Shaping a nanobody against a Neptunitalea glutaredoxin domain-containing protein

The target, a glutaredoxin domain-containing protein from Neptunitalea, is represented by this sequence: MVAQNLDHANEKIIVYGSSDCHYCIDTKAYLEDRNIAYVFFDIDINEKALKEMLGKLKNAGISLSSVAIPVIDKEGDIFMNDGDFEEFLEKLNQ

The binder is a nanobody that starts as: QVQLQESGGGLVQAGGSLRLSCAKSGRFRLILSKGWFRQAPGKEREFVAAIYAIGGGTNYADSVKGRFTILRDKGMNTAYLQMNSLEPEDTAVYYCAASSSETLTLSTVDFWGQGTQVTVSS

Computed backbone of the complex, before any changes:
């Protein structure tokens, strides 16, 4: 297992996505509107974050061909925007 | 959904150069490999070149190695194929291809472009 050393250890919610993705923009706005702390990594430009996200998805048994962004790590719970965006947002509050 | 759009094809004399581009648009999907395949009339579609999201690696078909260079702009949104020293045997429809796999083969491609014609006259 390759160690992944990104500066995010203190945040309970990690958002992996792209700055050009409207769902990622909406997710950040949702969290900010509710004063929920998070860290965002742009996997288009941050290779360490991309590798970290891929490792978490594989460990969670998620097929890479079905991956959609944003991908969330909420205290070890890995989930993503894979269909119903409102349902995805509700999980962020749980 | 992902849309791939090629541009830059055309007619060129042998020894000439062309630069193809492939822009990704639409809904984001994970792309770990991107590149080009080509298909000449009456032949099967064949691999040309690939570039990878992790490590910045590239791969080329033997027939184009040293003459073609694949590049990408920021992330995997746009890829370019610089085609130098073109030969008549390079005449084909060139298809942009993208995959969520770290390998780019006919079986791993998730998304295809519509193709752009490259014609190399002698």
């Amino acid at each position: 297992m390759v160690a992944q050393n990104l500066d995010h250890a203190n945040e309970k919610i990690i958002v992996y996505g792209s700055s050009d993705c409207h769902y990622c923009i909406d997710t950040k706005a949702y969290l900010e509107d509710r004063n929920i702390a998070y860290v965002f990594f742009d996997i288009d430009i941050n290779e360490k974050a991309l590798k970290e996200m891929l490792g978490k998805l594989k460990n969670a048994g998620i097929s890479l061909s079905s991956v959609a962004i944003p991908v969330i790590d909420k205290e070890g719970d890995i989930f993503m925007n894979d269909g119903d965006f409102e349902e995805f947002l509700e999980k962020l509050n749980q | 959904q992902v849309q791939l759009q090629e541009s830059g094809g055309g007619l060129v004399q042998a020894g000439g150069s062309l630069r193809l581009s492939c822009a990704k648009s639409g809904r984001f999907r994970l792309i770990l490999s991107k590149g080009w395949f080509r298909q000449a009339p009456g032949k099967e579609r064949e691999f040309v070149a690939a570039i990878y999201a992790i490590g910045g690696g590239t791969n080329y078909a033997d027939s184009v190695k040293g003459r073609f260079t694949i590049l990408r702009d920021k992330g995997m949104n746009t890829a370019y194929l610089q085609m130098n020293s073109l030969e008549p045997e390079d005449t084909a429809v060139y298809y942009c291809a993208a995959s969520s796999s770290e390998t780019l083969t006919l079986s791993t491609v998730d998304f295809w472009g519509q193709g752009t014609q490259v014609t190399v006259s002698s």

The starting site has a helical part and a loop part. On the helical side, binder Leu32 and Ile54 meet target Leu50, while the backbone of binder Gly55 hydrogen-bonds to target Glu47. On the loop side, binder Phe28, Leu30 and Ser100 lie along the target stretch from Leu64 to Ile69. Binder positions 27 to 32 belong to CDR1, 53 to 55 to CDR2, and 100 and 110 to CDR3, with numbering sequential along each chain.

All the complexes here are computer models, and every outcome is a prediction drawn from them, not a measurement. Each trial makes swaps in the working design, meaning the best binder so far, and they are dropped unless they improve on it.

Problem 1. Binder Phe28 rests on target Ile69, and binder Ile54 on target Leu50 and Lys51. What do Phe28→Tyr and Ile54→Tyr do?

Solution. The pair is predicted to be damaging. No reliable pose emerges, so neither tyrosine can be singled out.

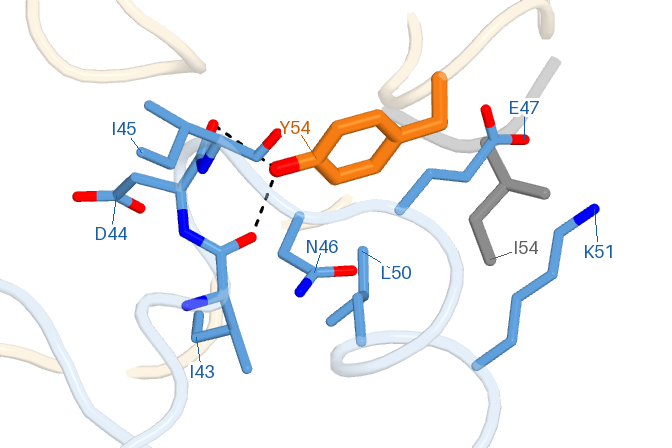
Ile54→Tyr near target Glu47, Leu50 and Lys51, with the old side chain gray, the new one orange and target residues blue. In every panel, a dashed line is a polar contact in that particular model; the text goes by what most predictions agree on, which may be fewer bonds.

Problem 2. Binder Leu32 lies against target Leu50 and Leu54. How does Leu32→Tyr fare with Phe28→Asp, beside target Ile69?

Solution. This is also predicted to be damaging, and the binder's placement is uncertain. A charge and a bulky phenol may both be poor partners for these hydrocarbon surfaces.

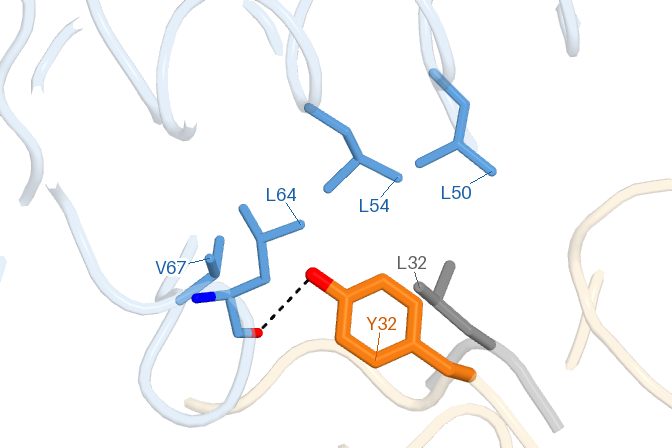
Leu32→Tyr among target Leu50, Leu54, Leu64 and Val67.

Problem 3. What if Phe28→Leu changes the contact with target Ile69, while Ile54→Lys changes those with target Leu50 and Lys51?

Solution. The predicted effect is severely damaging, with no dependable pose. The new lysine might repel target Lys51, but the swaps are not tested separately.

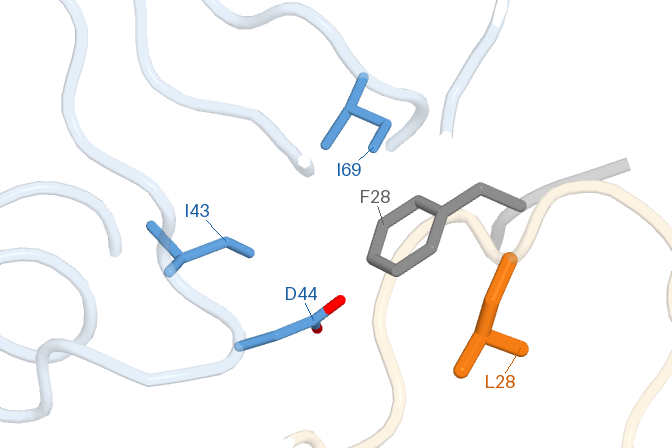
Phe28→Leu, laid onto the earlier pose, near target Ile43, Asp44 and Ile69.

Problem 4. What does Leu32→Thr alone do where the binder meets target Leu50 and Leu54?

Solution. It is predicted to be damaging. The new contacts are uncertain, but threonine is shorter and more polar, and probably covers the target leucines less well.

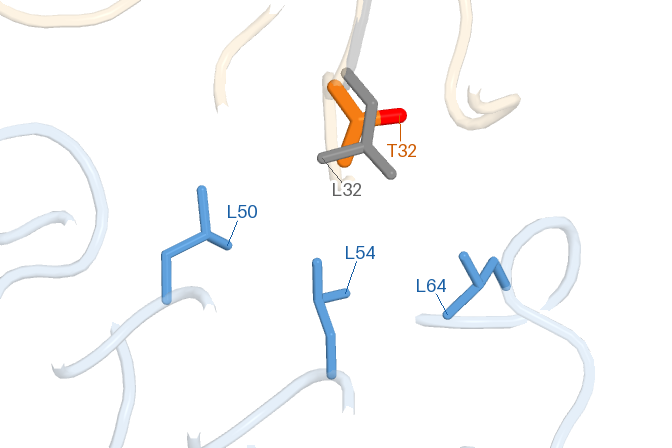
Leu32→Thr beside target Leu50, Leu54 and Leu64.

Problem 5. Leu32→Ile offers those same target leucines an isomer, and Gly55→Thr adds a side chain where the binder's backbone bonds to target Glu47. What follows?

Solution. Together they are predicted to be severely damaging. Without a settled pose the cause is unclear, though both new residues branch close to the backbone and could strain their loops.

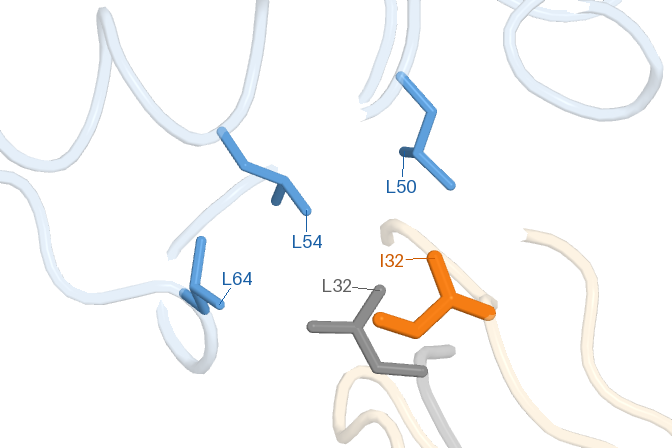
Leu32→Ile beside target Leu50, Leu54 and Leu64.

Problem 6. Binder Ala53 only grazes target Glu47 and Leu50. What comes of Ala53→Trp?

Solution. The swap is predicted to be damaging. Yet the tryptophan packs against target Asp44, Glu47 and Leu50 and hydrogen-bonds to the backbone of target Ile43. Binder Phe28 also reaches target Cys21, and binder Arg29 bonds to the target backbone at Ser65 and Val67. These added contacts do not explain the result.

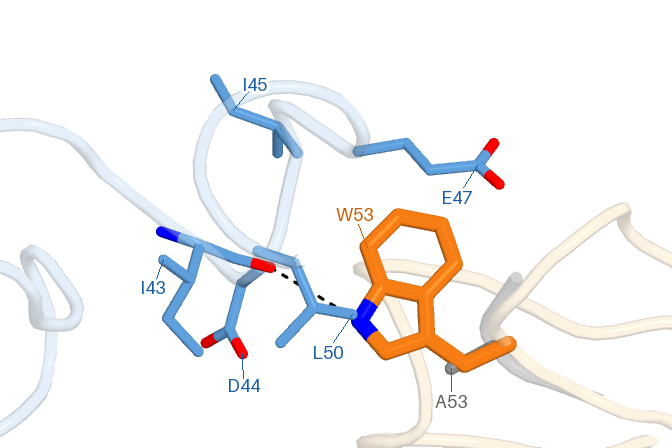
Ala53→Trp with target Ile43, Asp44, Glu47 and Leu50.

Problem 7. Binder Phe28 touches target Ile69, and binder Ser100 touches target Ser65. How do Phe28→Asn and Ser100→Ala fare?

Solution. They are predicted to be advantageous, and both enter the working design. Binder Asn28 sits against target Cys21 and forms a backbone-to-backbone hydrogen bond with target Ile69. Binder Arg29 bonds to the target backbone at Ser65 and Val67, while binder Ala100 just brushes target Leu64 and Ser65. CDR1 may now align better with the target loop, though neither swap can take sole credit.

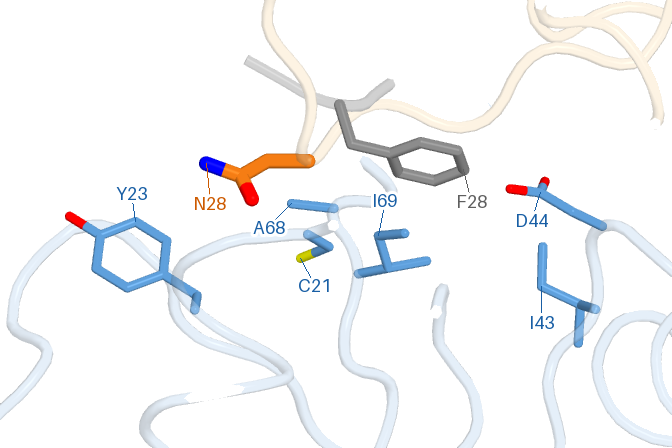
Phe28→Asn near target Cys21, Tyr23, Ala68 and Ile69.

Problem 8. Binder Arg27 has no lasting target contact, and binder Ala100 skims target Leu64 and Ser65. What about Arg27→Lys with Ala100→Glu?

Solution. The combination is predicted to be severely damaging. The lysine finds no steady partner, and the glutamate hardly meets target Ser65. Binder Arg29, Leu30 and Leu32 lose contacts with target Val67, Leu64 and Leu50, respectively, suggesting a disturbance that spreads along CDR1.

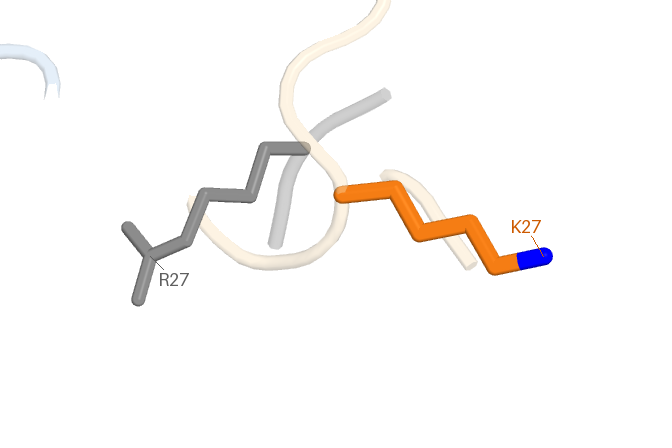
Arg27→Lys, with the old binder laid onto the new pose and no target residue close enough to draw.

Problem 9. Binder Asn28 contacts target Cys21 and Ile69, and binder Gly55 bonds to target Glu47. What do Asn28→Ile and Gly55→Lys bring?

Solution. They are predicted to be strongly damaging, and no clear pose forms. Losing glycine's backbone freedom is one possible cause.

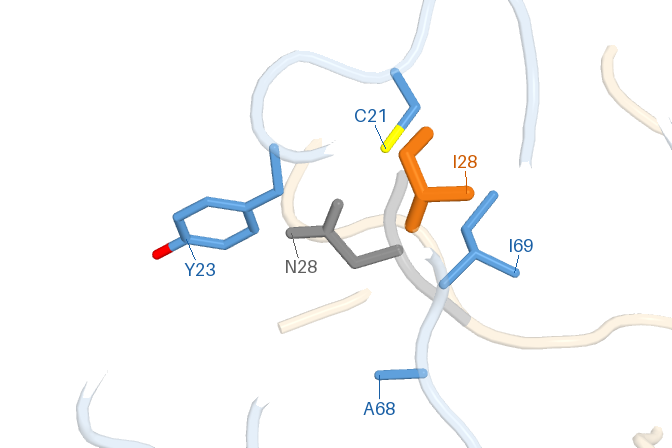
Asn28→Ile near target Cys21, Tyr23, Ala68 and Ile69.

Problem 10. Binder Arg27 is free, while binder Asn28, Arg29 and, lightly, Ala100 meet the target loop from Leu64 to Ile69. What happens with Arg27→Ala, Asn28→Leu, Arg29→Ser and Ala100→Pro?

Solution. The set is predicted to be damaging. The alanine stays free, the leucine packs against target Cys21 and Ile69 and keeps the backbone bond, and the proline rests on target Ser65. The serine only grazes target Val67, so losing arginine's hydrogen bonds with little in return may contribute.

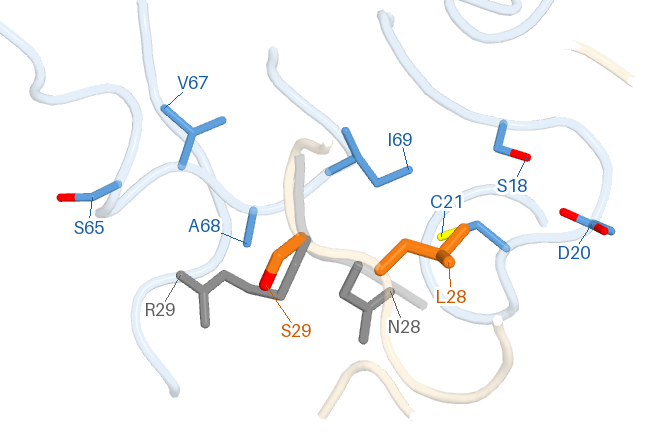
Asn28→Leu and Arg29→Ser with target Cys21, Ser65, Val67 and Ile69.

Problem 11. Binder Leu30 lies against target Leu64 and Val67. How does Leu30→Val do alongside Arg27→Lys, at a position with no steady partner?

Solution. The predicted effect is damaging, although the lysine touches target Cys21 and forms a salt bridge with target Asp20. The valine keeps target Val67 but trades target Leu64 for Met53, perhaps a poorer fit in this pose.

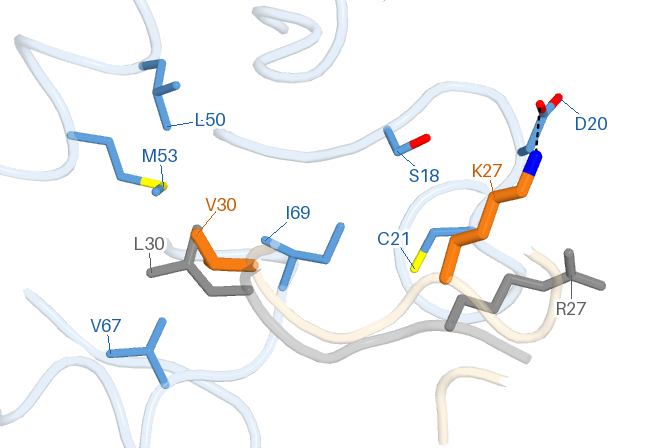
Leu30→Val and Arg27→Lys with target Asp20, Cys21, Met53 and Val67.

Problem 12. Binder Leu32 covers target Leu50 and Leu54, and binder Ala100 brushes target Leu64 and Ser65. What results from Leu32→Ile and Ala100→Val?

Solution. These swaps are predicted to be damaging. The valine settles on target Ser65, but the isoleucine scarcely reaches target Leu54, and binder Leu30 loses target Leu64. Shape seems to matter at binder position 32, beyond hydrophobicity alone.

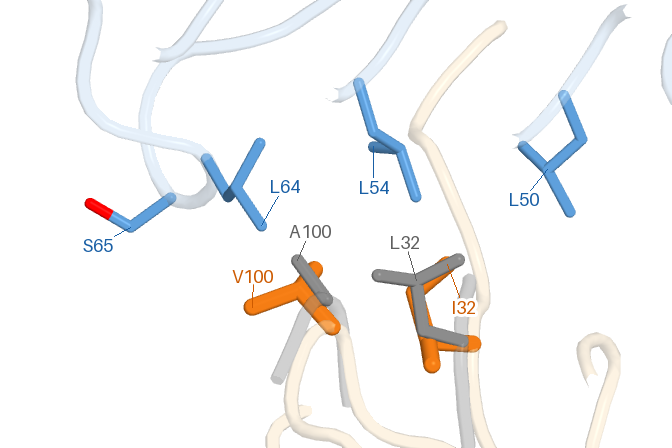
Leu32→Ile and Ala100→Val with target Leu50, Leu54, Leu64 and Ser65.

Problem 13. Binder Gly55 bonds to target Glu47 through its backbone. What does Gly55→Thr do by itself?

Solution. It is predicted to be severely damaging. The threonine holds no steady target contact, and binder Leu30 loses target Leu64. Glycine can adopt backbone angles that other residues resist, which may be what presents CDR2 to the glutamate.

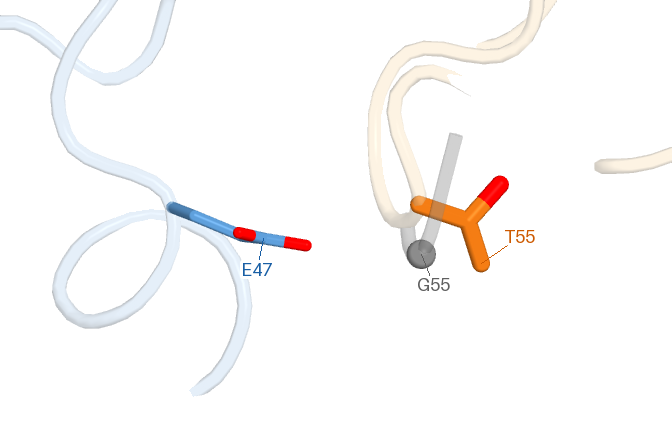
Gly55→Thr beside target Glu47.

Problem 14. Binder Leu30 and Ala100 lie by the target loop around Leu64, and binder Ala53 and Ile54 by the target helix around Leu50. What of Leu30→Ile, Ala53→Thr, Ile54→Met and Ala100→Arg?

Solution. This trial is predicted to be strongly damaging. With every CDR altered and no trustworthy pose, the cause cannot be located.

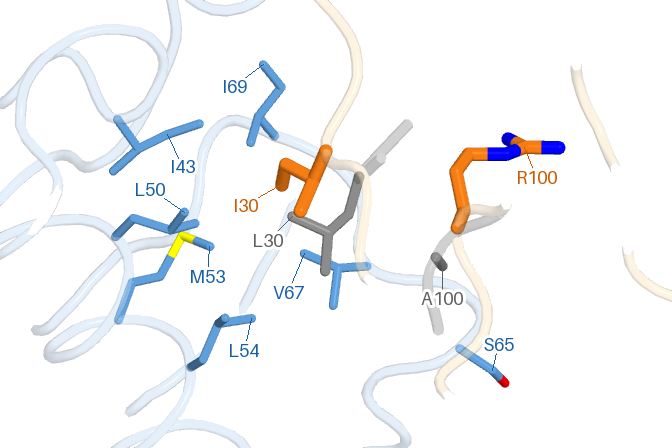
Leu30→Ile and Ala100→Arg with target Met53, Leu54, Ser65 and Val67.

Problem 15. Binder Asn28, Leu32, Gly55 and Ala100 sit by target Ile69, Leu50, Glu47 and Ser65, respectively. How do Asn28→Thr, Leu32→Val, Gly55→Pro and Ala100→Phe fare?

Solution. The predicted outcome is severely damaging, and the pose is unresolved. Among several possible causes, proline lacks the backbone NH needed to donate a hydrogen bond to a glutamate.

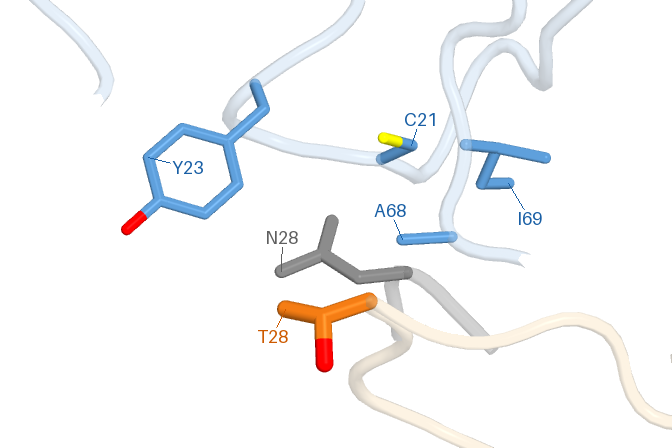
Asn28→Thr near target Cys21, Tyr23, Ala68 and Ile69.

Problem 16. Binder Arg29 bonds to target Ser65 and Val67, and binder Leu30 leans on target Leu64 and Val67. What do Arg29→Phe and Leu30→Gln do?

Solution. They are predicted to be highly damaging. No reliable contacts can be read, but phenylalanine's ring cannot replace arginine's hydrogen bonds, and glutamine may be too polar for its neighbours.

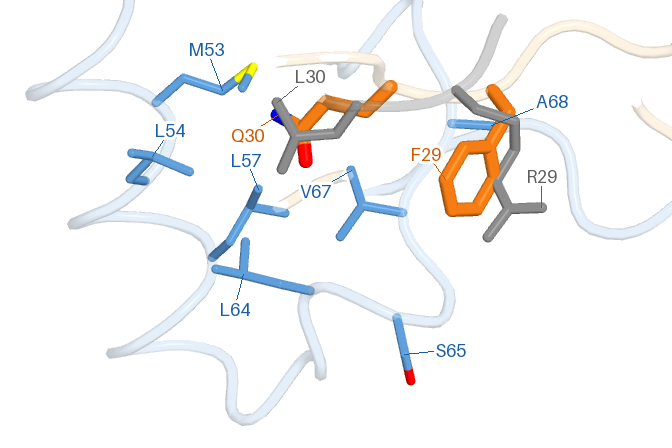
Leu30→Gln and Arg29→Phe with target Met53, Leu64, Ser65 and Val67.

Problem 17. Binder Asn28, Leu30, Leu32 and Gly55 span the target from Ile69 through Val67 and Leu50 to Glu47. What follows from Asn28→Lys, Leu30→Ala, Leu32→Tyr and Gly55→Lys?

Solution. The group is predicted to be severely damaging, with no convincing pose. Binder positions 32 and 55 are plausible causes, since each is sensitive when swapped alone.

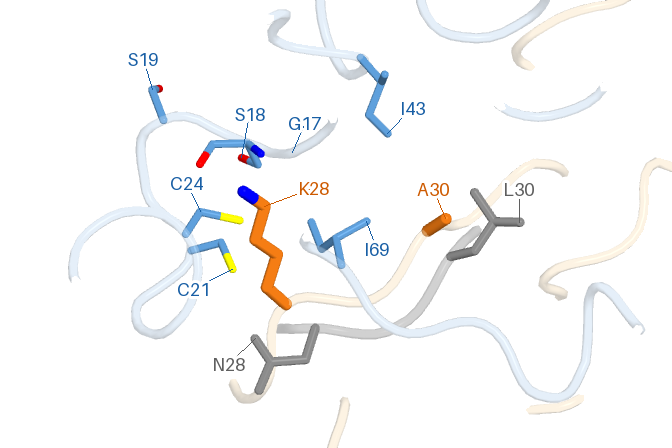
Asn28→Lys and Leu30→Ala, laid onto the earlier pose, near target Ser18, Cys21, Ile43 and Ile69.

Problem 18. Binder Asp110, in CDR3, makes no consistent target contact. What does Asp110→Gln do?

Solution. It is predicted to be advantageous and joins the working design. The glutamine rests against target Ser65 and hydrogen-bonds to its backbone. The likely reason is that it reaches farther than aspartate and carries a neutral amide that can donate hydrogen bonds.

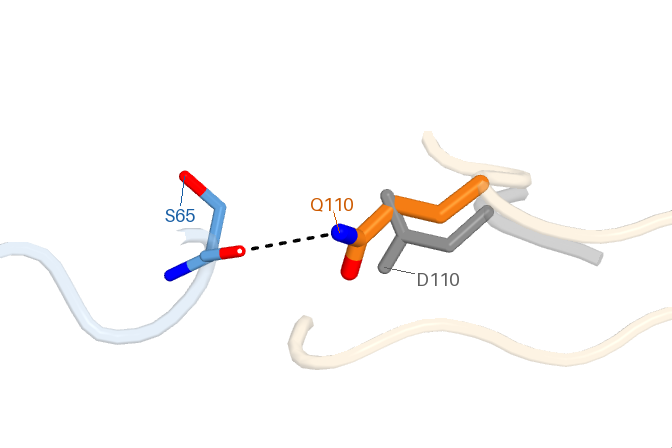
Asp110→Gln beside target Ser65.

Problem 19. Binder Arg27 now bonds to the backbone of target Asn81, and binder Arg29 touches target Ala68 while bonding to target Ser65 and Val67. Binder Asn28 and Leu30 pair backbones with target Ile69 and Val67, packing against them and against target Cys21 and Leu64. What comes of Arg27→Asn, Asn28→Phe, Arg29→Val and Leu30→Ala?

Solution. The swaps are predicted to be advantageous, and all are kept. The pose shifts. Binder Asn27 hydrogen-bonds to target Asp44, binder Phe28 and Ala30 preserve the backbone pairing, and binder Val29 and Ala30 lie against target Val67. The backbone of binder Gly26 bonds to target Asp20, and binder framework residues Lys24 and Arg72 form salt bridges with target Asp44 and Glu47, respectively. In exchange, binder Leu32 loses target Leu54 and binder Gln110 loses target Ser65. Shorter side chains may let the framework approach the acidic residues, but no single swap is isolated.

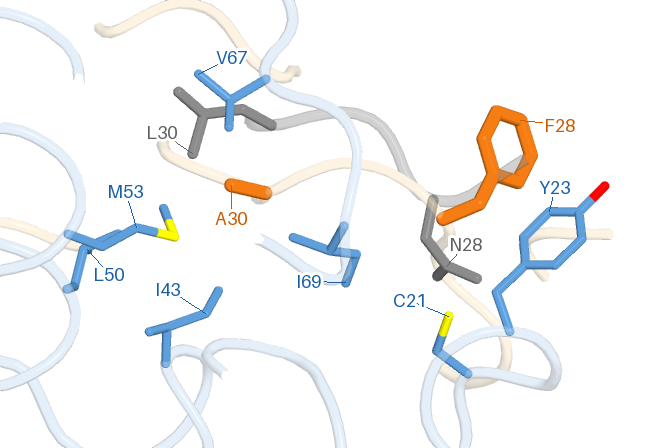
Leu30→Ala and Asn28→Phe with target Cys21, Tyr23, Val67 and Ile69.

This working design is the best overall, with a large predicted advantage over the start. It carries Arg27→Asn, Arg29→Val, Leu30→Ala, Ser100→Ala and Asp110→Gln, with Phe28 restored: QVQLQESGGGLVQAGGSLRLSCAKSGNFVAILSKGWFRQAPGKEREFVAAIYAIGGGTNYADSVKGRFTILRDKGMNTAYLQMNSLEPEDTAVYYCAASASETLTLSTVQFWGQGTQVTVSS

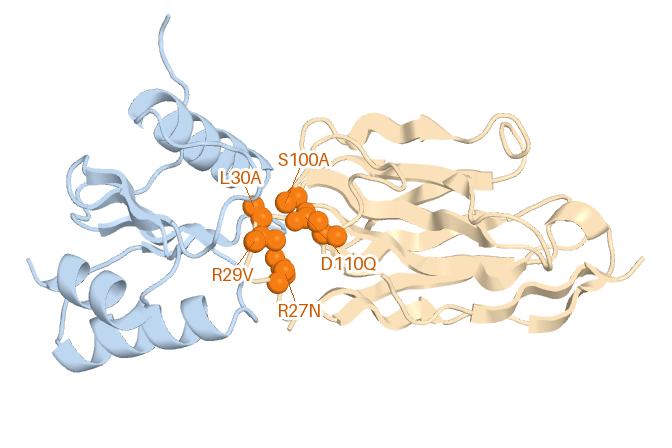
The final complex, with the target pale blue, the binder pale orange and side chains that differ from the start as orange spheres.

What, then, does this target want? The predictions favor a CDR1 whose backbone pairs with target Ile69 and Val67 through binder positions 28 and 30. The side chains depend on context, with binder Asn27, Phe28, Val29 and Ala30 favored as a set. The target's acidic residues take polar or positive partners: binder Gly26 for target Asp20, binder Lys24, Asn27 and the Met76 backbone for target Asp44, and binder Arg72 and Gly55 for target Glu47.

Against target Leu50, the predictions favor hydrophobic binder Leu32 and Ile54, although the latter is never swapped alone. They also favor small alanines at binder positions 53 and 100, the second ending up against target Ser66 and likewise judged only in combinations. Binder Gln110 helps in the earlier pose, but its final role is unclear. The clearest things to avoid are giving binder Gly55 a side chain, reshaping binder Leu32, and adding bulk at binder position 53 merely to gain contacts.